# Substitutions in a minibinder directed at a SIR2 family deacylase

The target is a SIR2 family NAD-dependent protein deacylase from Burkholderiaceae, possibly a single domain of the protein. Its site comprises two largely hydrophobic strands and the surrounding helices and loops. The starting design, a 66-residue minibinder, inserts a strand between those two and rests a helix and smaller elements nearby.

Target sequence: RDTIPHAGYELLLKWARAKHHGAFVYTSNVDGQFQAAGFDEARIVECHGSIHRFQCARACTPAIWAAPPSIVPARPPRCPRCGGRARPNFLLFSDPAWIVARTNSQRLRMEVWRMAPIRPVVIEIGAGIALPGVRMFAESLRLPLVRINTHDSDSSSANFLSLHGTALDVLRRIDDSLIAQVATTYVR

Starting binder sequence: REREREREDGDGSLYVRYNGKTRSLSEVVRKFLSDDPDRIIILVSSEREQEREREEERERRRRRRQ

Predicted starting complex, target first:
Amino acid sequence: RDTIPHAGYELLLKWARAKHHGAFVYTSNVDGQFQAAGFDEARIVECHGSIHRFQCARACTPAIWAAPPSIVPARPPRCPRCGGRARPNFLLFSDPAWIVARTNSQRLRMEVWRMAPIRPVVIEIGAGIALPGVRMFAESLRLPLVRINTHDSDSSSANFLSLHGTALDVLRRIDDSLIAQVATTYVR
Amino acid sequence: REREREREDGDGSLYVRYNGKTRSLSEVVRKFLSDDPDRIIILVSSEREQEREREEERERRRRRRQ
Repeated sequence: RDTIPHAGYELLLKWARAKHHGAFVYTSNVDGQFQAAGFDEARIVECHGSIHRFQCARACTPAIWAAPPSIVPARPPRCPRCGGRARPNFLLFSDPAWIVARTNSQRLRMEVWRMAPIRPVVIEIGAGIALPGVRMFAESLRLPLVRINTHDSDSSSANFLSLHGTALDVLRRIDDSLIAQVATTYVR
Repeated sequence: REREREREDGDGSLYVRYNGKTRSLSEVVRKFLSDDPDRIIILVSSEREQEREREEERERRRRRRQ
């Protein structure tokens, strides 16, 4: 599976914290796992939204609010303005009603962060062809790119590294390689 | 696990095809992750996980409407 287990998020967070200027996350996952793992919410773009936020199903108001507790589903959640149905604030297939304002503010924070004259490296995990938004974004950056997935086969080049495997296996191999490099440098 | 990479030598190092050549994973990873870039952009998609979550939400909405 292409799901990142908890240990994979820990590795990514370790790498992010080792960089002097940190990391910014751009994810099509809607489950809030980066926040749960301890990534700075101000440095996360949820490009398809979040299951932890709600909106009016017909977008009668631009408001986006915290999802109700999941333990009491006695009745459907309702929009506080119109009394109609509320829905999670994440992108559904063929979804003209999705309110993008929260995601757009996240994108703006990323654009401001990217204006610094310090070029980042891009790590892309699990992006495929069927939902190409994350992949197209990664390629549009024209930055050094490490792509990790289980099914695509691409040739690596000077600024593009393609690694095949499950997310956790590849992340562990990368981490082992970084640890060996650091240990060799400091021991000598 | 020994066959997840193109090959592995006796010291546990892994090798990858990079820029038309076979290079050690440590060398290539260092080029991308340990020296020059002082910040990271992490891009994540799980197309299967997203499709499953979207399908589950549609199913919950159908149940709520019924």

All structures and binding outcomes here come from computational prediction, and none is measured experimentally. Each variant is built on and compared with the template, the best design up to that point. Substitutions always refer to the binder.

Variant 1. After Leu43Ala and Ser46Gly, the binder is predicted to hold the target about as tightly as the template does. Ala43, on the inserted strand, gives up leucine's packing with target Tyr26, Val122, Glu124, Phe137 and Ala138 but keeps the backbone hydrogen bonds to target Ile123 and Ile125. Gly46 adds a backbone bond to target Ser28, and binder Ile41 reaches target Leu141, which may compensate. Neither substitution is kept.

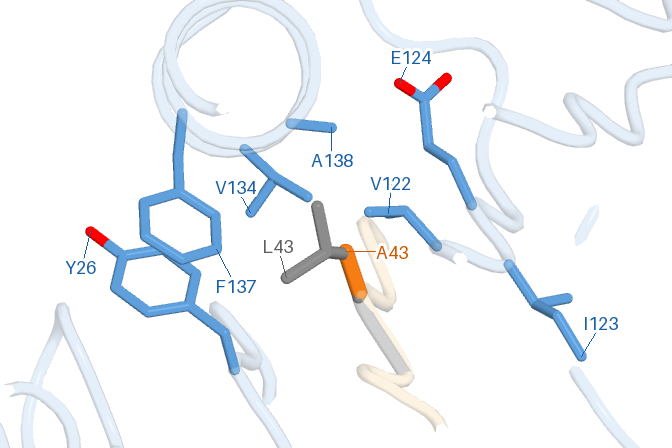
Leu43Ala near target Tyr26, Val122 and Phe137, with the old side chain gray, the new one orange and target residues blue. Each close-up shows one of several predicted models, with close polar atoms joined by dashes; some don't hold up in repeat predictions, and the text doesn't count them.

Variant 2. In terms of predicted binding, Glu6Ile is an improvement over the template. Glu6, in the N-terminal loop, has no stable target contact, whereas isoleucine lies against target Arg173, plausibly using the nonpolar stem of that side chain. Binder Glu4 and Arg5 also engage target His164, suggesting that the loop settles onto the surface. This variant becomes the template.

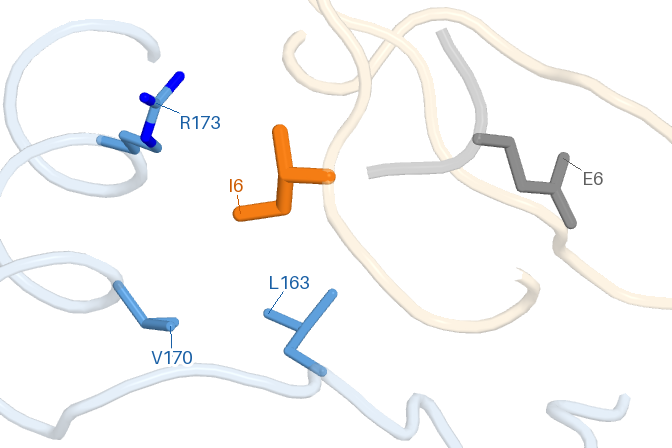
Glu6Ile near target Leu163, Val170 and Arg173, with the old binder laid onto the new pose.

Variant 3. Together, Arg5Glu, Arg39His and Glu57Ile leave predicted affinity essentially as it is. Glu5 still touches target His164, and Ile57, in the second helix, finds target Leu131. At the start of the inserted strand, His39 retains arginine's packing but loses its hydrogen bonds to the target backbone between Trp113 and Ile118. A new salt bridge from binder Asp36 to target Arg119 may offset this. The template stays.

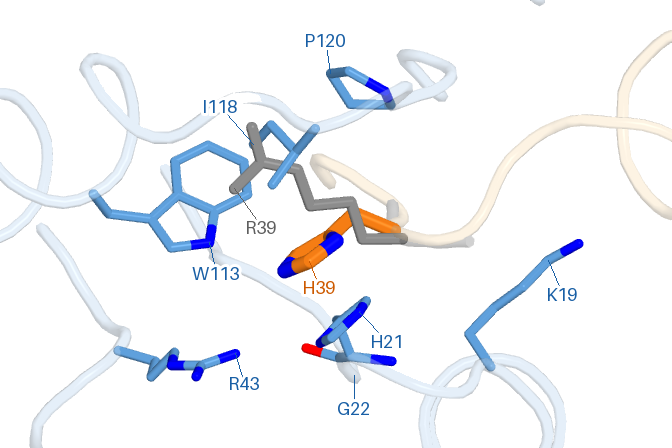
Arg39His beside target His21, Trp113, Ile118 and Pro120.

Variant 4. The likely effect of Arg39Gln and Gln50Glu is that binding gets neither stronger nor weaker. Gln39 trades arginine's side-chain hydrogen bonds for one to the backbone of target His21, and Glu50 touches target Leu131. Binder Asp36 again pairs with target Arg119. Position 39 thus appears to accept other polar residues that still lie against target Trp113 and Pro120. The pair is not retained.

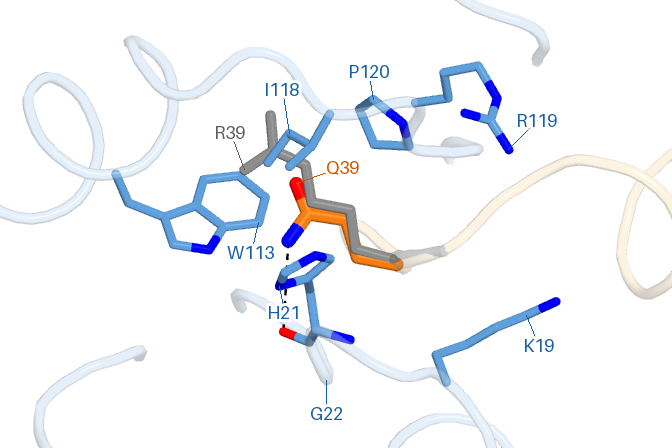
Arg39Gln beside target His21, Trp113 and Pro120.

Variant 5. The computed outcome of Pro37Ala, Leu43Ala and Glu47Pro is a gain in binding. Ala37 keeps its backbone bond to target Lys19, Ala43 again sheds most of leucine's packing, and Pro47 loses glutamate's contact with target Leu131. Binder Ile41 gains target Leu141, and binder Glu49 bonds to target Ser28. Proline may stabilize the start of the second helix, but the contacts do not clearly explain the gain. All three substitutions enter the template.

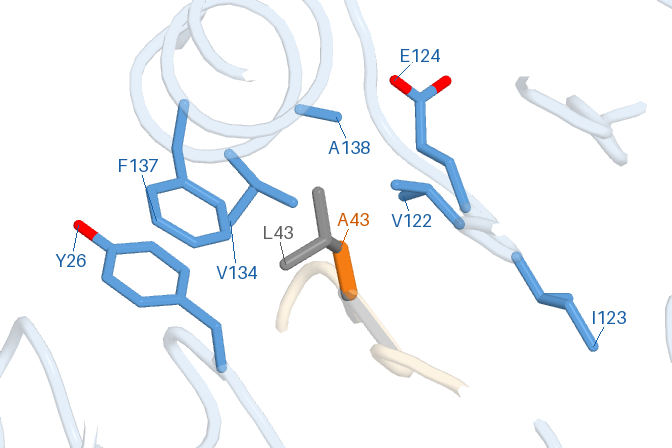
Leu43Ala among target Tyr26, Glu124 and Phe137.

Variant 6. The combination of Glu4Tyr, Tyr18Val and Phe32Ile is predicted to be strongly affinity-lowering. Tyr4 finds target Phe160 and Ser162, but Val18, on a short binder strand, loses tyrosine's hold on target Ser157 and Ala158. In the first helix, Ile32 keeps target Val121, Val146 and Leu161 while losing Pro144, Leu145, Asn159 and Phe160. The smaller branched residues probably cannot span what the rings cover, although their effects are not separable. The variant is discarded.

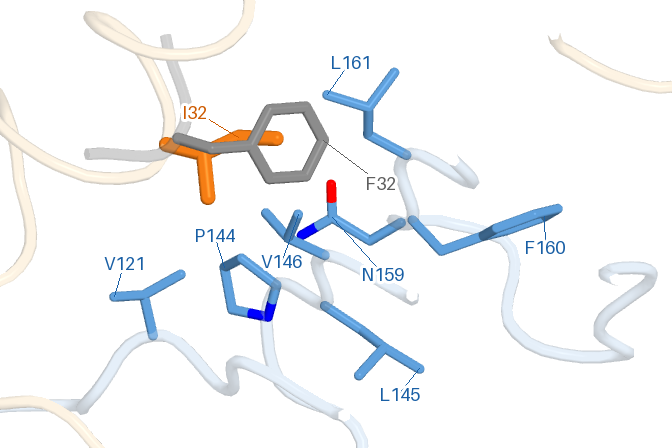
Phe32Ile against target Val121, Pro144, Val146, Phe160 and Leu161.

Variant 7. After Tyr18Phe, Leu25Ile and Val44Thr, the modelled binder holds the target far more loosely than the template does. Phe18 lacks the hydroxyl for bonding to the backbone of target Ala158 and only grazes that loop. Ile25 shifts from target Arg173 and Ser177 to Leu163 and Ile174. Thr44 bonds to target Thr27 but loses Ile4 and Ile125, placing a polar group in nonpolar surroundings. Any of these could contribute, and none is kept.

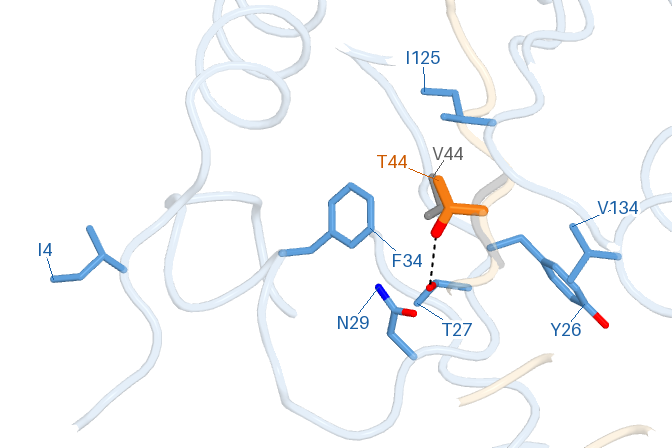
Val44Thr among target Ile4, Thr27, Phe34 and Ile125.

Variant 8. For predicted binding, Glu4Gly with Val44Tyr is neither a gain nor a loss. Gly4 leaves target Ser153 and pairs with the backbone of His164. Tyr44 preserves valine's contacts, adds target Asn29 and hydrogen-bonds to the backbone of target Ile4, so there is room for a ring. Binder Ser46 and Glu49 lose contacts with target Ser28, perhaps cancelling any benefit. The template is unchanged.

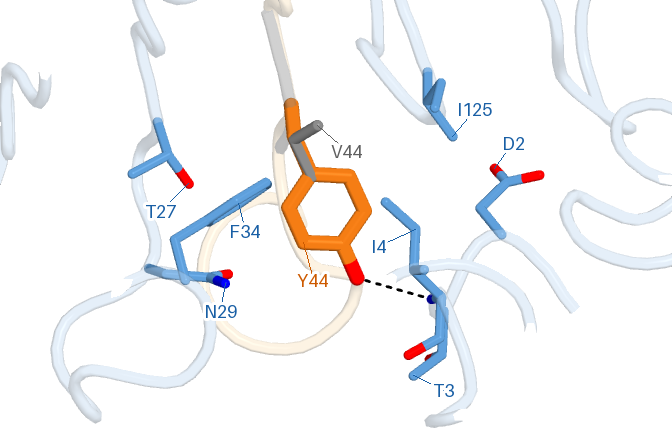
Val44Tyr among target Ile4, Asn29, Phe34 and Ile125.

Variant 9. Together, Leu14Tyr, Asn19Asp and Leu33Tyr weaken predicted affinity. Tyr14 adds a hydrogen bond to target Asp176, while Asp19 loses the backbone bond to target Ser156. Tyr33, in the first helix, leaves target Val121 and Ile123 for Trp15, Lys19 and Leu178. Vacating that hydrophobic patch is a plausible cost, though it is not isolated here. These substitutions are dropped.

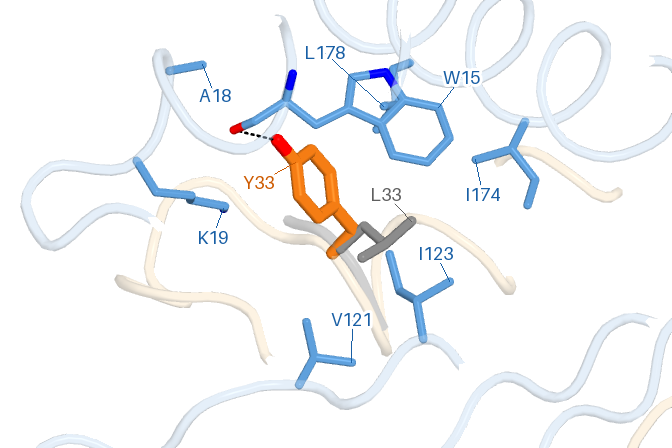
Leu33Tyr among target Trp15, Lys19, Val121, Ile123 and Leu178.

Variant 10. Arg3Glu, Ala37Asp and Pro47His are expected to make binding neither stronger nor weaker. Position 3 has no lasting target contact with either charge, and His47 has none either. Asp37 exchanges a backbone bond to target Lys19 for a hydrogen bond to His20, while binder Asp35 takes over the Lys19 bond. These peripheral positions appear tolerant, and the template stands.

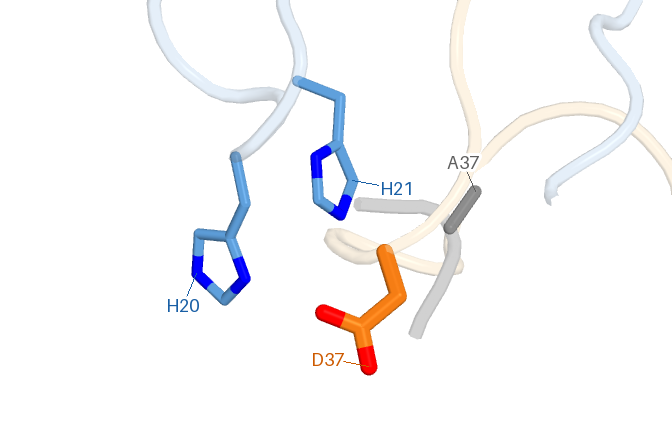
Ala37Asp near target His20 and His21, with the old binder laid onto the new pose.

Variant 11. The predicted outcome of Asn19Gln is no real change in binding. The longer amide stays against target Ser157 and reaches Ala158, but the backbone bond to target Ser156 disappears. That bond therefore seems dispensable or easily compensated. Asn19 is retained.

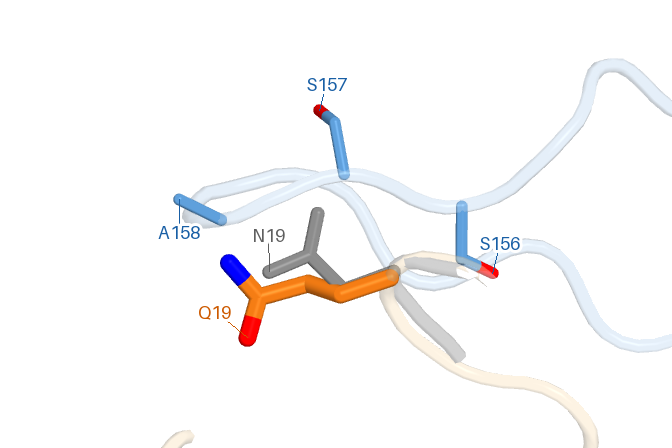
Asn19Gln beside target Ser156, Ser157 and Ala158.

Variant 12. The set Tyr18Lys, Ile40Val and Arg54Gln is computed to be sharply affinity-lowering. Lys18 merely brushes target Ser157, losing tyrosine's packing and hydrogen bond. The shorter Val40 keeps its strand pairing but no longer reaches target Trp15 and Lys19. Gln54 removes a like-charge approach to target Arg1, evidently without rescuing the variant. Every replacement of Tyr18 so far accompanies a large predicted loss, which implicates it without isolating it. Nothing is carried forward.

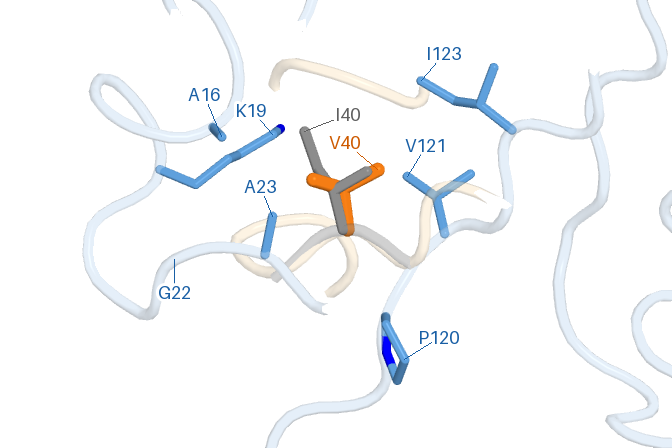
Ile40Val near target Lys19, Ala23, Val121 and Ile123.

Variant 13. After Ser45Ala, the binder is predicted to grip the target about as firmly as the template does. Just past the inserted strand, alanine loses serine's hydrogen bond to the backbone of target Gly126, gains contact with target Ala127 and Val134, and stays paired with target Ile125. A polar contact seems to be traded evenly for nonpolar ones. Ser45 remains.

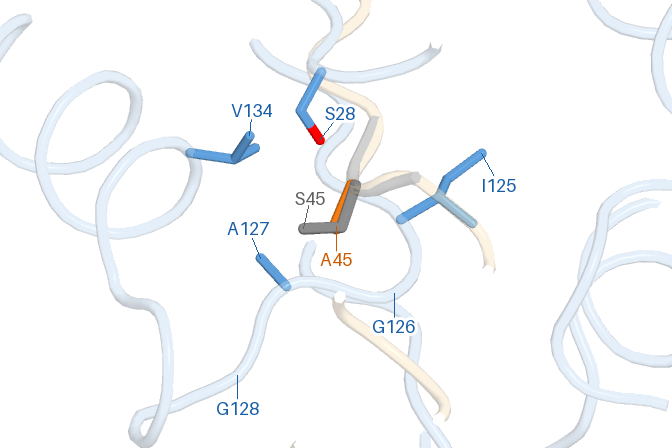
Ser45Ala beside target Ile125, Gly126, Ala127 and Val134.

Variant 14. In terms of modelled binding, Val44Tyr with Glu53Asp improves on the template. Tyr44 makes the same contacts as in variant 8. In the second helix, the shorter Asp53 keeps glutamate's hydrogen bonds to the backbone of target Ile129 and Ala130 and extends them to Leu131, as suits a carboxylate facing backbone amides. Because Tyr44 appears earlier without a net gain, Asp53 or the combination may be responsible. Both join the template.

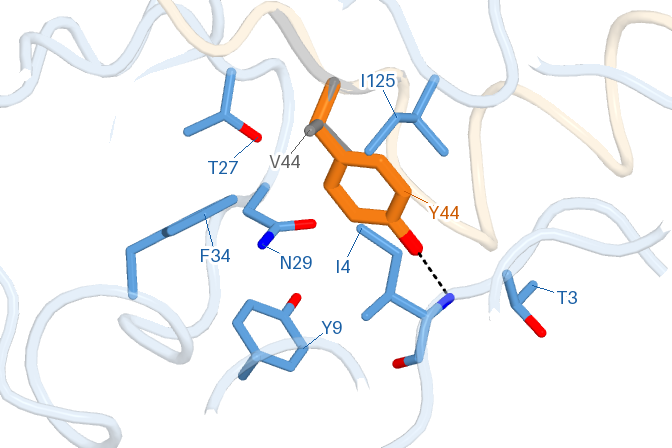
Val44Tyr surrounded by target Thr3, Ile4, Asn29, Phe34 and Ile125.

Variant 15. Together, Glu4Gly, Leu25Phe and Asp38Arg improve predicted affinity. Gly4 replaces glancing contacts with backbone pairing to target His164, and binder Arg3 bonds to target Ser155. Phe25 keeps target Arg173 and spreads its larger surface over Leu163 and Ile174. Arg38 leaves target His21 and Ile118 and bonds to the backbone of Pro120. The credit cannot be divided, and all three are carried forward.

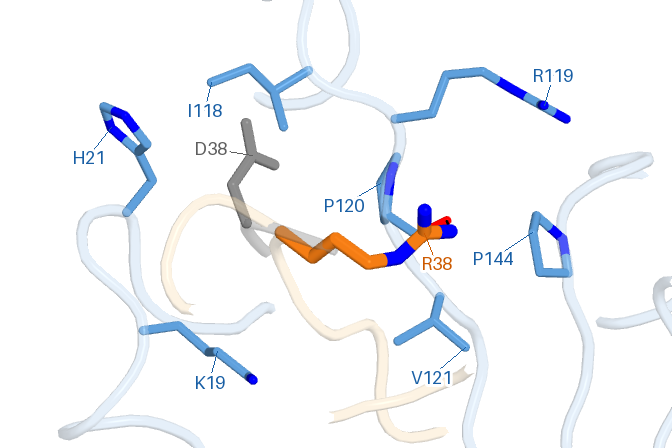
Asp38Arg near target His21, Ile118 and Pro120.

Variant 16. The likely effect of Val16Ala is that binding gets much weaker. Valine only skims target Leu163 and alanine only skims Leu161, so direct contacts do not explain the loss. Binder Asn19 releases target Ser156 and Ser157, and binder Arg3 loses its bond to target Ser155. Valine, which favors strands, may support this part of the binder's own fold. The template is retained.

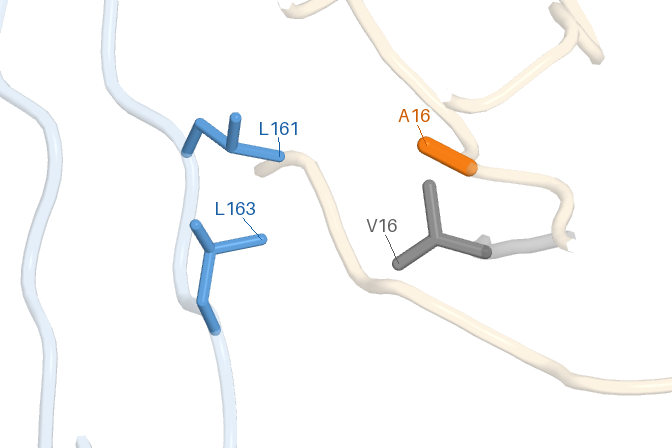
Val16Ala near target Leu161 and Leu163.

The best design is variant 15, predicted to bind far better than the starting design, with a confidently modelled interface. It carries Glu4Gly, Glu6Ile, Leu25Phe, Pro37Ala, Asp38Arg, Leu43Ala, Val44Tyr, Glu47Pro and Glu53Asp.

Final binder sequence: RERGRIREDGDGSLYVRYNGKTRSFSEVVRKFLSDDARRIIIAYSSPREQERDREEERERRRRRRQ

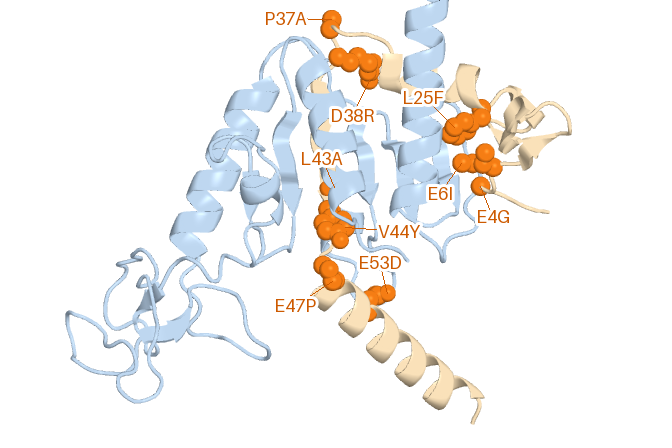
The final complex, with the target pale blue, the binder pale orange and side chains that differ from the start as orange spheres.

For this target, the predictions favor a binder strand at positions 39–44 whose backbone pairs with target Gly22–Ser28 on one side and Val121–Ile125 on the other. It carries isoleucines at 40–42, a polar residue at 39, and valine or tyrosine at 44, while alanine suffices at 43. The first helix supplies broad hydrophobic coverage through Phe25, Phe32 and Leu33. At the edges, the favored binder has Ile6 against target Arg173, Tyr18 at target Ser157 and Ala158, and a carboxylate at 53 facing the backbone of target Ile129–Leu131. Binder positions 19, 37, 45 and 47 tolerate some change.

The predictions argue most directly against shrinking binder Val16, despite its scant target contact, and repeatedly against replacing Tyr18. On the weaker evidence of combined substitutions, they also disfavor isoleucine at 25 or 32, tyrosine at 33, valine at 40 and threonine at 44.